Designing a minibinder against a bacterial ferredoxin

This site on a bacterial ferredoxin poses two chemical problems side by side. A cysteine-rich loop offers mostly nonpolar side chains and exposed backbone, while the neighbouring helix mixes acidic residues with hydrophobic ones. An 84-residue helical binder must meet both surfaces at once.

Target sequence: MSDLCTISFPATDYPPLTLQPHQNLSEHLTIQNSPVLFGCRTGICGTCLVEVFGEISPPQLDEQEMLETLAPQQPNARLACQLNCTKNIEIRRLEK

Starting binder: SLSPSEKVRRVSRALLRFRRAVRGGLGDPKDLLREFRRRVRRVMRDSEVERDFDRILNQNLSAREIKKKAIILNIKIALKIMAQ

Modelled complex:
């Protein structure tokens, strides 16, 4: 299987990471290898709020409610702890 | 005694239960919020948090606005727990 998912972090010094498809980002990203911060891992604290570019599944209803509250005018905002990697994507920190 | 991370997980689950119940029309939003408040009280006591709950309960708010305020309040609760 050659369907690996590459996560890049443009405008940072972090090199790209490669995950197996459908792996959850919060289980593989750390403060040493990414600019993303993880707090609760349940999608309720907002610490993992990021911008995501690339092909990724749309947010489910629970995540949509969080995004509408925390980032209402940010069309590419996602909670990284709710993401599973399926295709190559770019992640950037989202200012709050 | 519970660790701060265990307290945050409990409050997070309570908030999600509240949000899903309001979304599903499973009761009066303020009664559901009072149930969430009771679950928060099991893990922390904080006068600012209590006043914030009172403020929400005493306003004329839609179900949607109550949910948004509860999400924001829960972030404050989580930060206070982690600061202990």
């Amino acid at each position: 299987m050659s369907d690996l998912c590459t996560i890049s972090f443009p405008a940072t010094d972090y090199p790209p990471l490669t995950l197996q498809p459908h792996q959850n980002l919060s289980e593989h990203l750390t403060i040493q290898n990414s600019p993303v911060l993880f707090g609760c891992r349940t999608g309720i604290c907002g610490t993992c709020l990021v911008e995501v570019f690339g092909e990724i599944s749309p947010p489910q209803l629970d995540e949509q409610e969080m995004l509408e509250t925390l980032a209402p005018q940010q069309p590419n905002a996602r909670l990284a702890c709710q993401l599973n990697c399926t295709k190559n994507i770019e992640i950037r920190r989202l200012e709050k | 005694s519970l660790s701060p991370s265990e307290k945050v997980r409990r409050v997070s689950r309570a908030l999600l239960r509240f949000r899903r119940a309001v979304r599903g029309g499973l009761g009066d939003p303020k009664d559901l919020l009072r149930e969430f408040r009771r679950r928060v009280r099991r893990v922390m006591r904080d006068s600012e948090v209590e006043r914030d709950f009172d403020r929400i309960l005493n306003q004329n708010l839609s179900a949607r606005e109550i949910k948004k305020k509860a999400i924001i309040l829960n972030i404050k609760i989580a930060l206070k727990i982690m600061a202990q």

The target's loop includes Leu37 to Cys40 and Ile44 to Thr47, and its helix presents Asp62, Glu65, Met66, Thr69 and Leu70. The binder faces them with its helices 1 and 4. All structures and binding effects here are computed, and only experiments could confirm them. Each trial mutates the incumbent, the best binder so far, beginning with the starting design.

Trial 1. L15F replaces a leucine in binder helix 1 that packs on target Ile44. If built, would this variant outbind the incumbent? Prediction: most likely yes, and it becomes the incumbent. Phe15 still meets Ile44, perhaps covering it more fully. Binder Asn74 gains a hydrogen bond to the backbone of that isoleucine, and binder Ile75 reaches target Gly46. Binder Arg19 trades its contacts with target Glu65, Met66 and the Asp62 backbone for a salt bridge to Asp62.

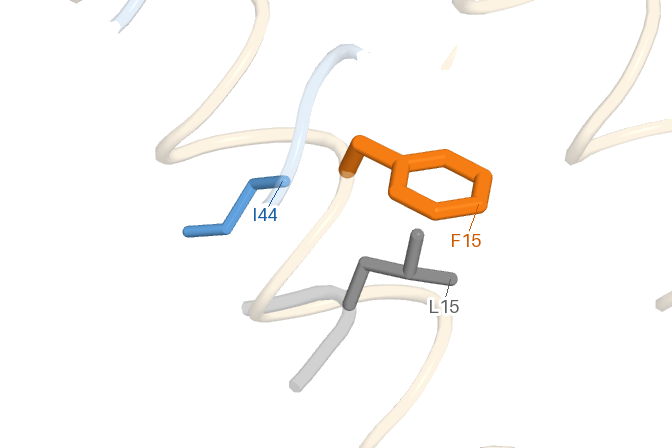
L15F beside target Ile44, with the old side chain gray, the new one orange and target residues blue. Only one of the repeated predictions is pictured each time, with dashes for its possible hydrogen bonds; the text goes by what most predictions agree on, which may be fewer bonds.

Trial 2. I72S+A78G alters binder helix 4, where Ile72 rests on target Thr69 and Ala78 on target Cys45. Is this an upgrade for binding? Prediction: no, a large downgrade. The binder no longer settles into a reliable position on the target. Both mutations remove nonpolar surface, and glycine may also loosen the helix, but their effects cannot be separated.

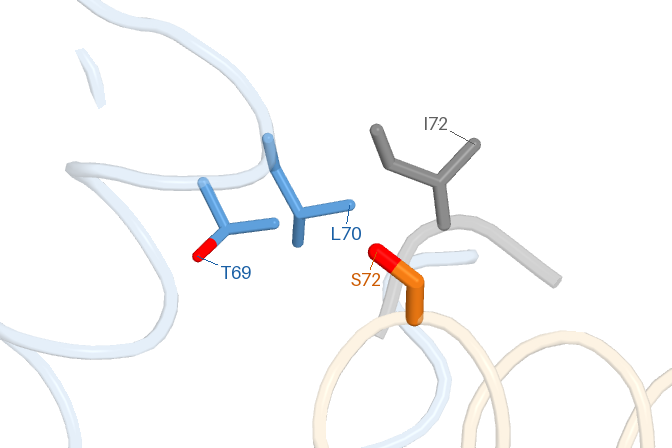
I72S with target Thr69 and Leu70.

Trial 3. R23A replaces the arginine in binder helix 1 that forms salt bridges with target Asp62 and Glu65. Does the variant lose or gain affinity? Prediction: it loses a great deal. Ala23 makes no lasting contact with the target. A long, positive side chain appears important opposite this acidic pair.

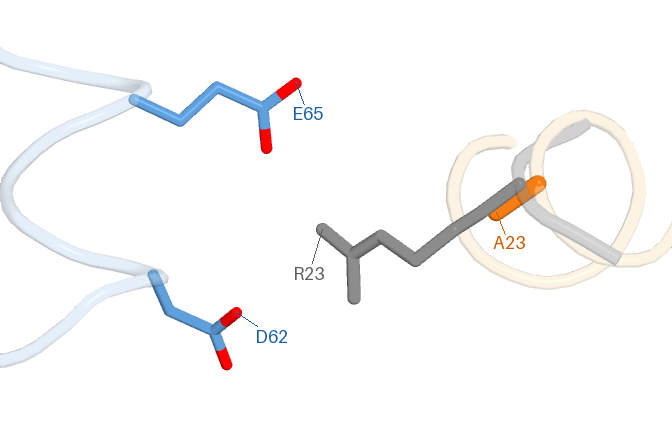
R23A with target Asp62 and Glu65.

Trial 4. R23H+N74D changes the same arginine along with Asn74, which hydrogen-bonds to the backbone of target Ile44. Would this variant beat the incumbent? Prediction: probably not; it would fall far short. No dependable binding arrangement emerges. Histidine is shorter than arginine and mostly neutral, while aspartate lacks asparagine's hydrogen-bond donor, so either could be responsible.

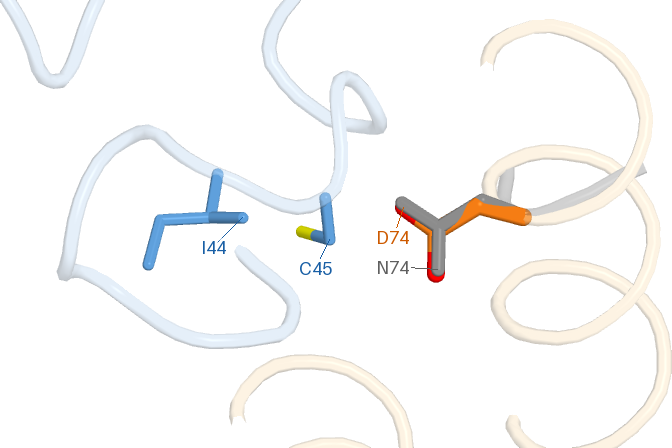
N74D with target Ile44 and Cys45.

Trial 5. S12F+L79I replaces binder Ser12, which touches target Ile44 from helix 1, and Leu79, which touches target Thr47 from helix 4. Is the pair an upgrade? Prediction: no, a downgrade. Phe12 spreads over target Cys40, Ile44 and Cys45, but Ile79 lets go of Thr47, and binder Val8 loses target Gly39 and Cys40. The ring may crowd the loop, although the second mutation could contribute too.

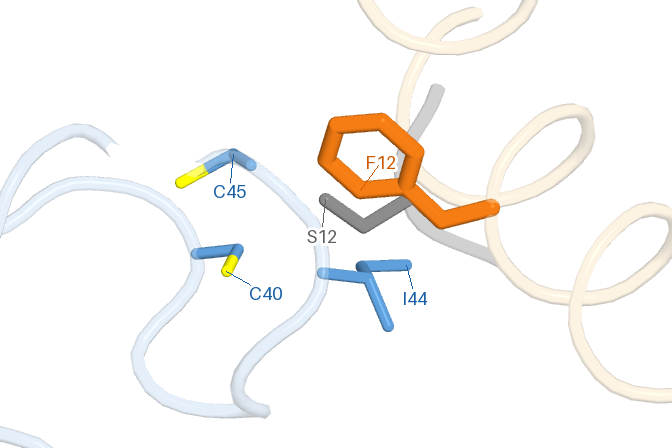
S12F with target Cys40, Ile44 and Cys45.

Trial 6. R19Y+A78L changes binder Arg19, salt-bridged to target Asp62, and Ala78, which lies against target Cys45. Does affinity fall or rise? Prediction: it falls steeply. Tyr19 packs on target Ile44 and hydrogen-bonds to Glu65, while Leu78 touches Cys45 and Thr47. Binder Arg20 picks up Asp62, but Asn74 loses its backbone hydrogen bond. Lost charge, added bulk near the loop, or both may explain the drop.

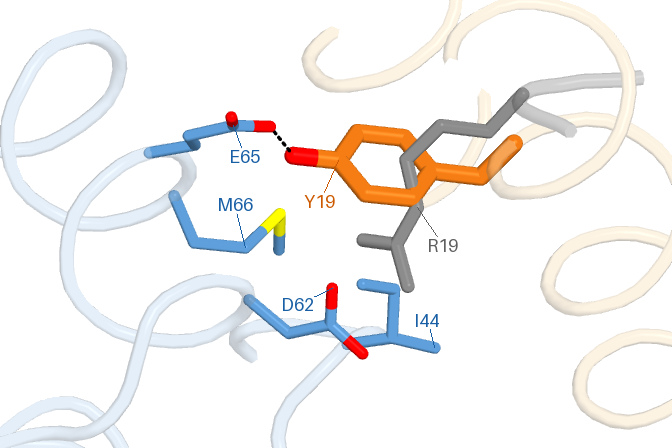
R19Y with target Ile44, Asp62, Glu65 and Met66.

Trial 7. S12D+I75Y replaces binder Ser12, against target Ile44, and Ile75, which packs on target Gly46, Thr47 and Leu70 from helix 4. Would the variant bind better than the incumbent? Prediction: probably not; they would be about even, so the incumbent stays. Tyr75 keeps the isoleucine's partners, and Asp12 touches target Cys40, Ile44 and Cys45. A tie could mean two neutral mutations or two that cancel.

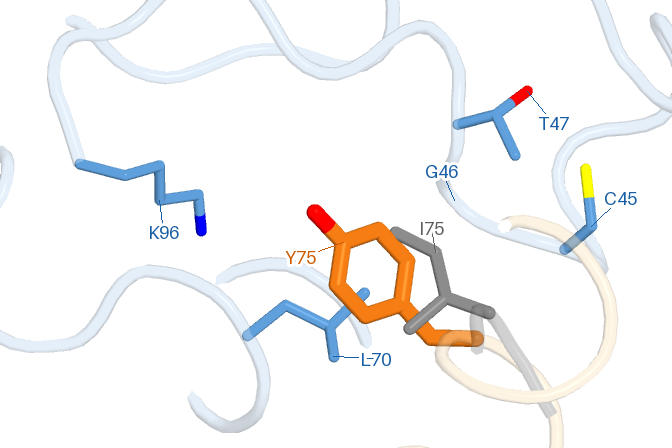
I75Y with target Cys45, Gly46, Thr47 and Leu70.

Trial 8. I75V shortens that same binder isoleucine, over target Gly46, Thr47 and Leu70, by one carbon. Is it an upgrade? Prediction: yes, and Val75 is carried forward. Valine keeps Gly46 and Leu70 while giving up Thr47. The contacts do not explain the gain.

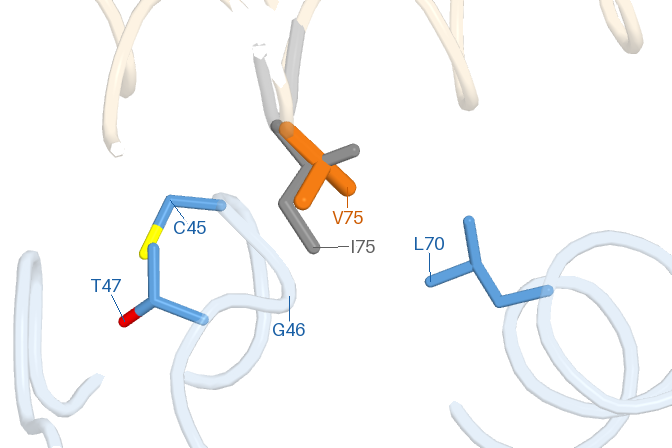
I75V with target Cys45, Gly46, Thr47 and Leu70.

Trial 9. F36Y+V75Y changes Phe36 in binder helix 2, which has no persistent target contact, and Val75, which touches target Gly46 and Leu70. Is affinity lost or gained? Prediction: it is gained, and both tyrosines join Phe15 in the incumbent. Tyr75 adds target Thr47, which binder Met82 releases, while Tyr36 still does not engage the target. The ring at 75 may bridge loop and helix well, but an indirect effect of Tyr36 cannot be excluded.

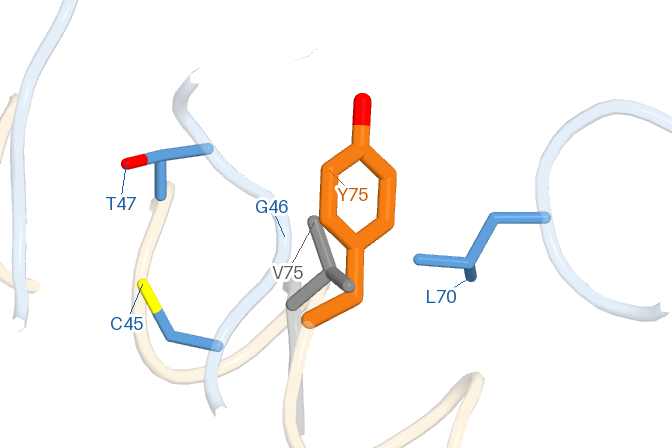
V75Y with target Cys45, Gly46, Thr47 and Leu70.

Trial 10. R19N+K68R replaces binder Arg19, paired with target Asp62, and Lys68, which grazes target Thr69 from helix 4. If made, would this variant outbind the incumbent? Prediction: probably not; it would trail badly. Asn19 hydrogen-bonds to target Glu65 in place of the salt bridge, and Arg68 only brushes Thr69, as lysine does. Together with trial 6, this suggests that position 19 needs its charge, though neither trial isolates it.

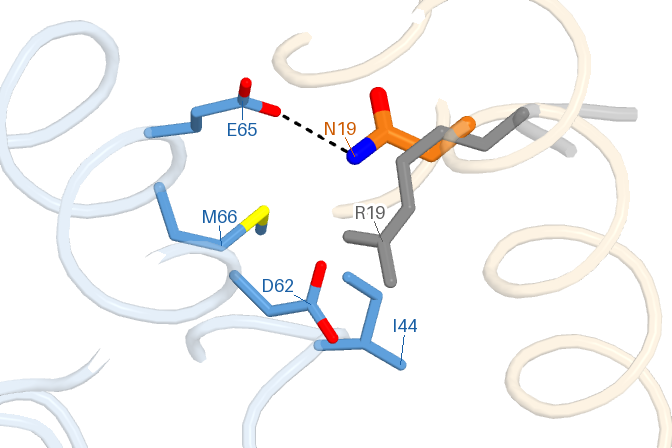
R19N with target Ile44, Asp62, Glu65 and Met66.

Trial 11. S12D now comes alone, replacing a binder serine that touches target Cys40 and Ile44. Is it an upgrade? Prediction: no, a severe downgrade. Asp12 contacts target Ile44 and Cys45, and binder Asn74 loses its backbone hydrogen bond. A carboxylate is probably costly to bury against this loop. The tie in trial 7 may therefore hide a benefit from Tyr75, although that design also lacks Tyr36.

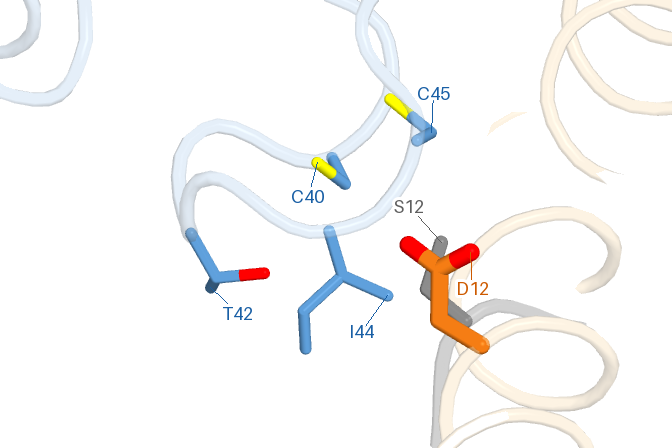
S12D with target Cys40, Thr42, Ile44 and Cys45.

Trial 12. I71S+N74L alters binder helix 4, where Ile71 packs on target Glu65, Met66, Thr69 and Leu70, and Asn74 bonds to the target's Ile44 backbone. Does the variant lose or gain affinity? Prediction: it loses heavily. Ser71 only skims the target helix, and Leu74 packs on Ile44 and Cys45 but cannot make the side-chain hydrogen bond. Binder Phe15 also loses Ile44, and Lys67 its salt bridge to Glu65. Either mutation could be the main cause.

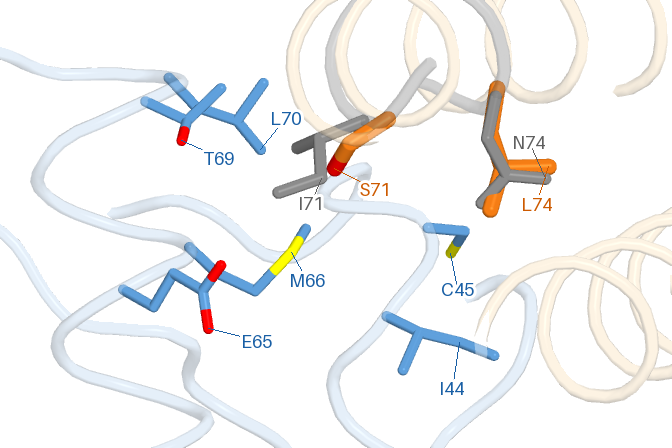
I71S+N74L with target Ile44, Cys45, Glu65, Met66, Thr69 and Leu70.

Trial 13. Y75Q replaces the binder tyrosine lying across target Gly46, Thr47 and Leu70. Would this variant beat the incumbent? Prediction: probably not; they would be roughly level, and Tyr75 stays. Gln75 gives up Thr47 but still packs on Gly46 and Leu70, adding a hydrogen bond to the Gly46 backbone. That bond may offset the lost packing, so a ring does not seem essential.

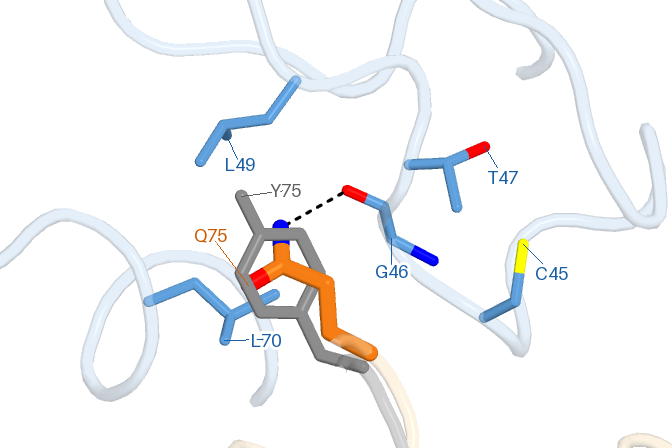
Y75Q with target Cys45, Gly46, Thr47 and Leu70.

Trial 14. R9D reverses the charge of a residue in binder helix 1 that lightly touches target Cys40. Is it an upgrade? Prediction: no, a sideways move, and Arg9 stays. Asp9 has no regular contact with the target. This position probably lies too near the edge of the interface for its charge to matter much.

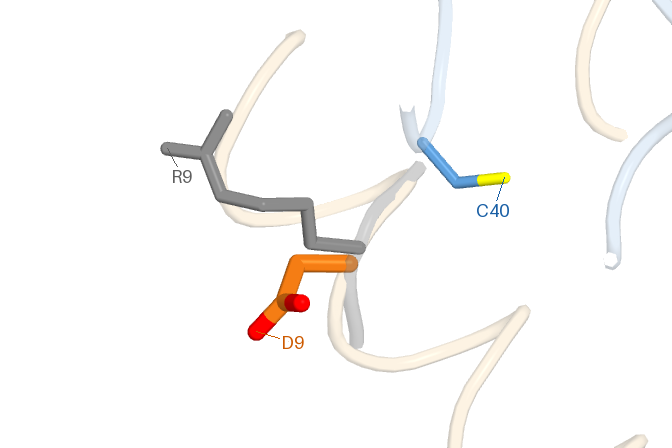
R9D with target Cys40.

Trial 15. I71F replaces the binder isoleucine seated on target Glu65, Met66, Thr69 and Leu70. Does affinity fall or rise? Prediction: it falls sharply. Phe71 keeps Glu65 and Met66 but loses Thr69 and Leu70, and binder Tyr75 slips off target Thr47. Both side chains are hydrophobic, so shape is the likely issue: the flat ring seems unable to sit where branched isoleucine does.

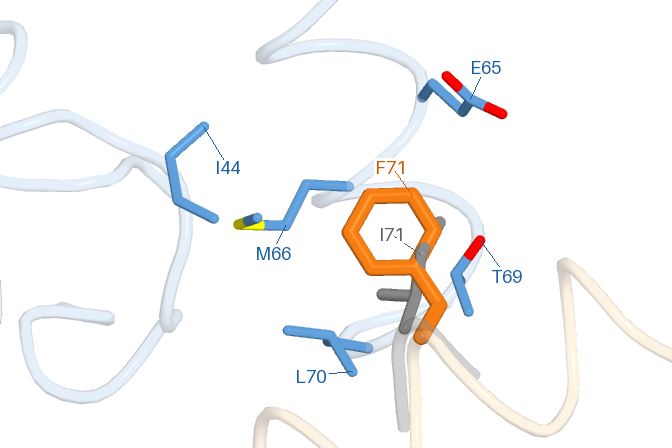
I71F with target Ile44, Glu65, Met66, Thr69 and Leu70.

Trial 16. K67Y replaces the lysine in binder helix 4 that forms a salt bridge with target Glu65. Would the variant outbind the incumbent? Prediction: probably not; the two would be about equal, and Lys67 remains. Tyr67 hydrogen-bonds to Glu65 and packs against it. These contacts may make up for the charge, especially since binder Arg23 still pairs with that glutamate.

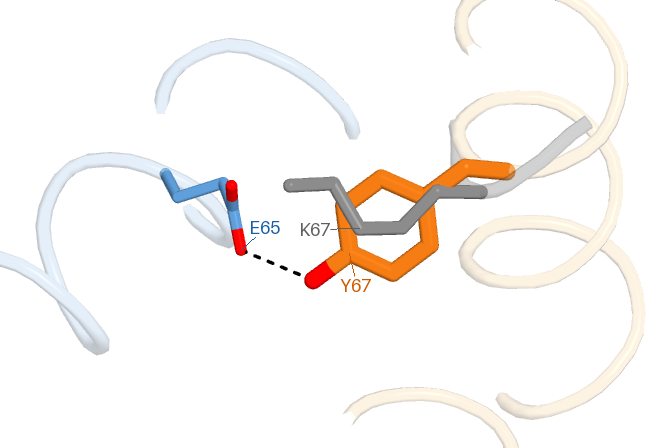
K67Y with target Glu65.

Trial 17. S12Y puts an aromatic ring in place of the binder serine touching target Cys40 and Ile44. Is this an upgrade? Prediction: no, a major downgrade. Tyr12 keeps both partners and reaches target Thr42, but binder Val8 loses target Cys45. As may happen with Phe12 in trial 5, the ring appears to disturb its neighbour's fit against the loop.

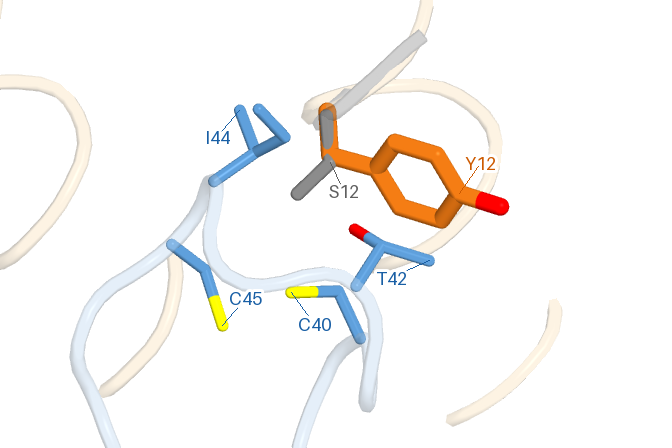
S12Y with target Cys40, Thr42, Ile44 and Cys45.

Trial 18. S12A removes the hydroxyl from the same binder serine, beside target Cys40 and Ile44. Is affinity lost or gained? Prediction: neither, to any clear degree, so Ser12 stays. Ala12 keeps both contacts, and binder Arg19 adds packing on target Asp62. The hydroxyl seems dispensable, and being small and uncharged is probably what counts.

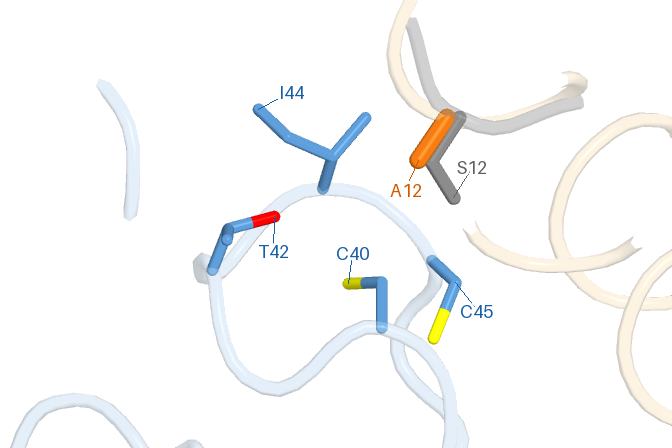
S12A with target Cys40, Thr42, Ile44 and Cys45.

The best design overall comes from trial 9 and differs from the start by L15F+F36Y+I75Y. It is predicted to bind far better than the starting design, with a confidently modelled interface.

Final binder: SLSPSEKVRRVSRAFLRFRRAVRGGLGDPKDLLREYRRRVRRVMRDSEVERDFDRILNQNLSAREIKKKAIILNYKIALKIMAQ

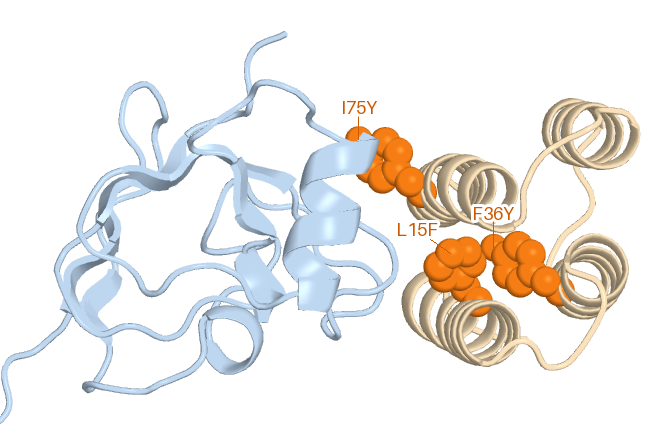
The final complex, with the target pale blue, the binder pale orange and the side chains that differ from the start as orange spheres.

Against the target's acidic helix, the predictions favor arginine at binder position 23, bridging Asp62 and Glu65, and probably arginine at 19 for Asp62. Position 67 accepts lysine or tyrosine. The helix's nonpolar face suits branched Ile71, with Ile72 beside it on target Thr69.

Against the loop, they favor phenylalanine at binder position 15 on target Ile44, and serine or alanine at 12. Asn74 appears worth keeping for its backbone hydrogen bond, and Ala78 for its fit on target Cys45, though both are changed only in pairs. Binder Val8, Leu79 and Met82 complete the packing. Position 75, between loop and helix, is more adaptable: valine improves on isoleucine, and tyrosine and glutamine serve about equally in the best design.

The predictions argue against bulk or negative charge at binder position 12, a phenylalanine ring at 71, and the loss of either interface arginine at 19 or 23. A side chain that touches more of this target is not necessarily a better fit.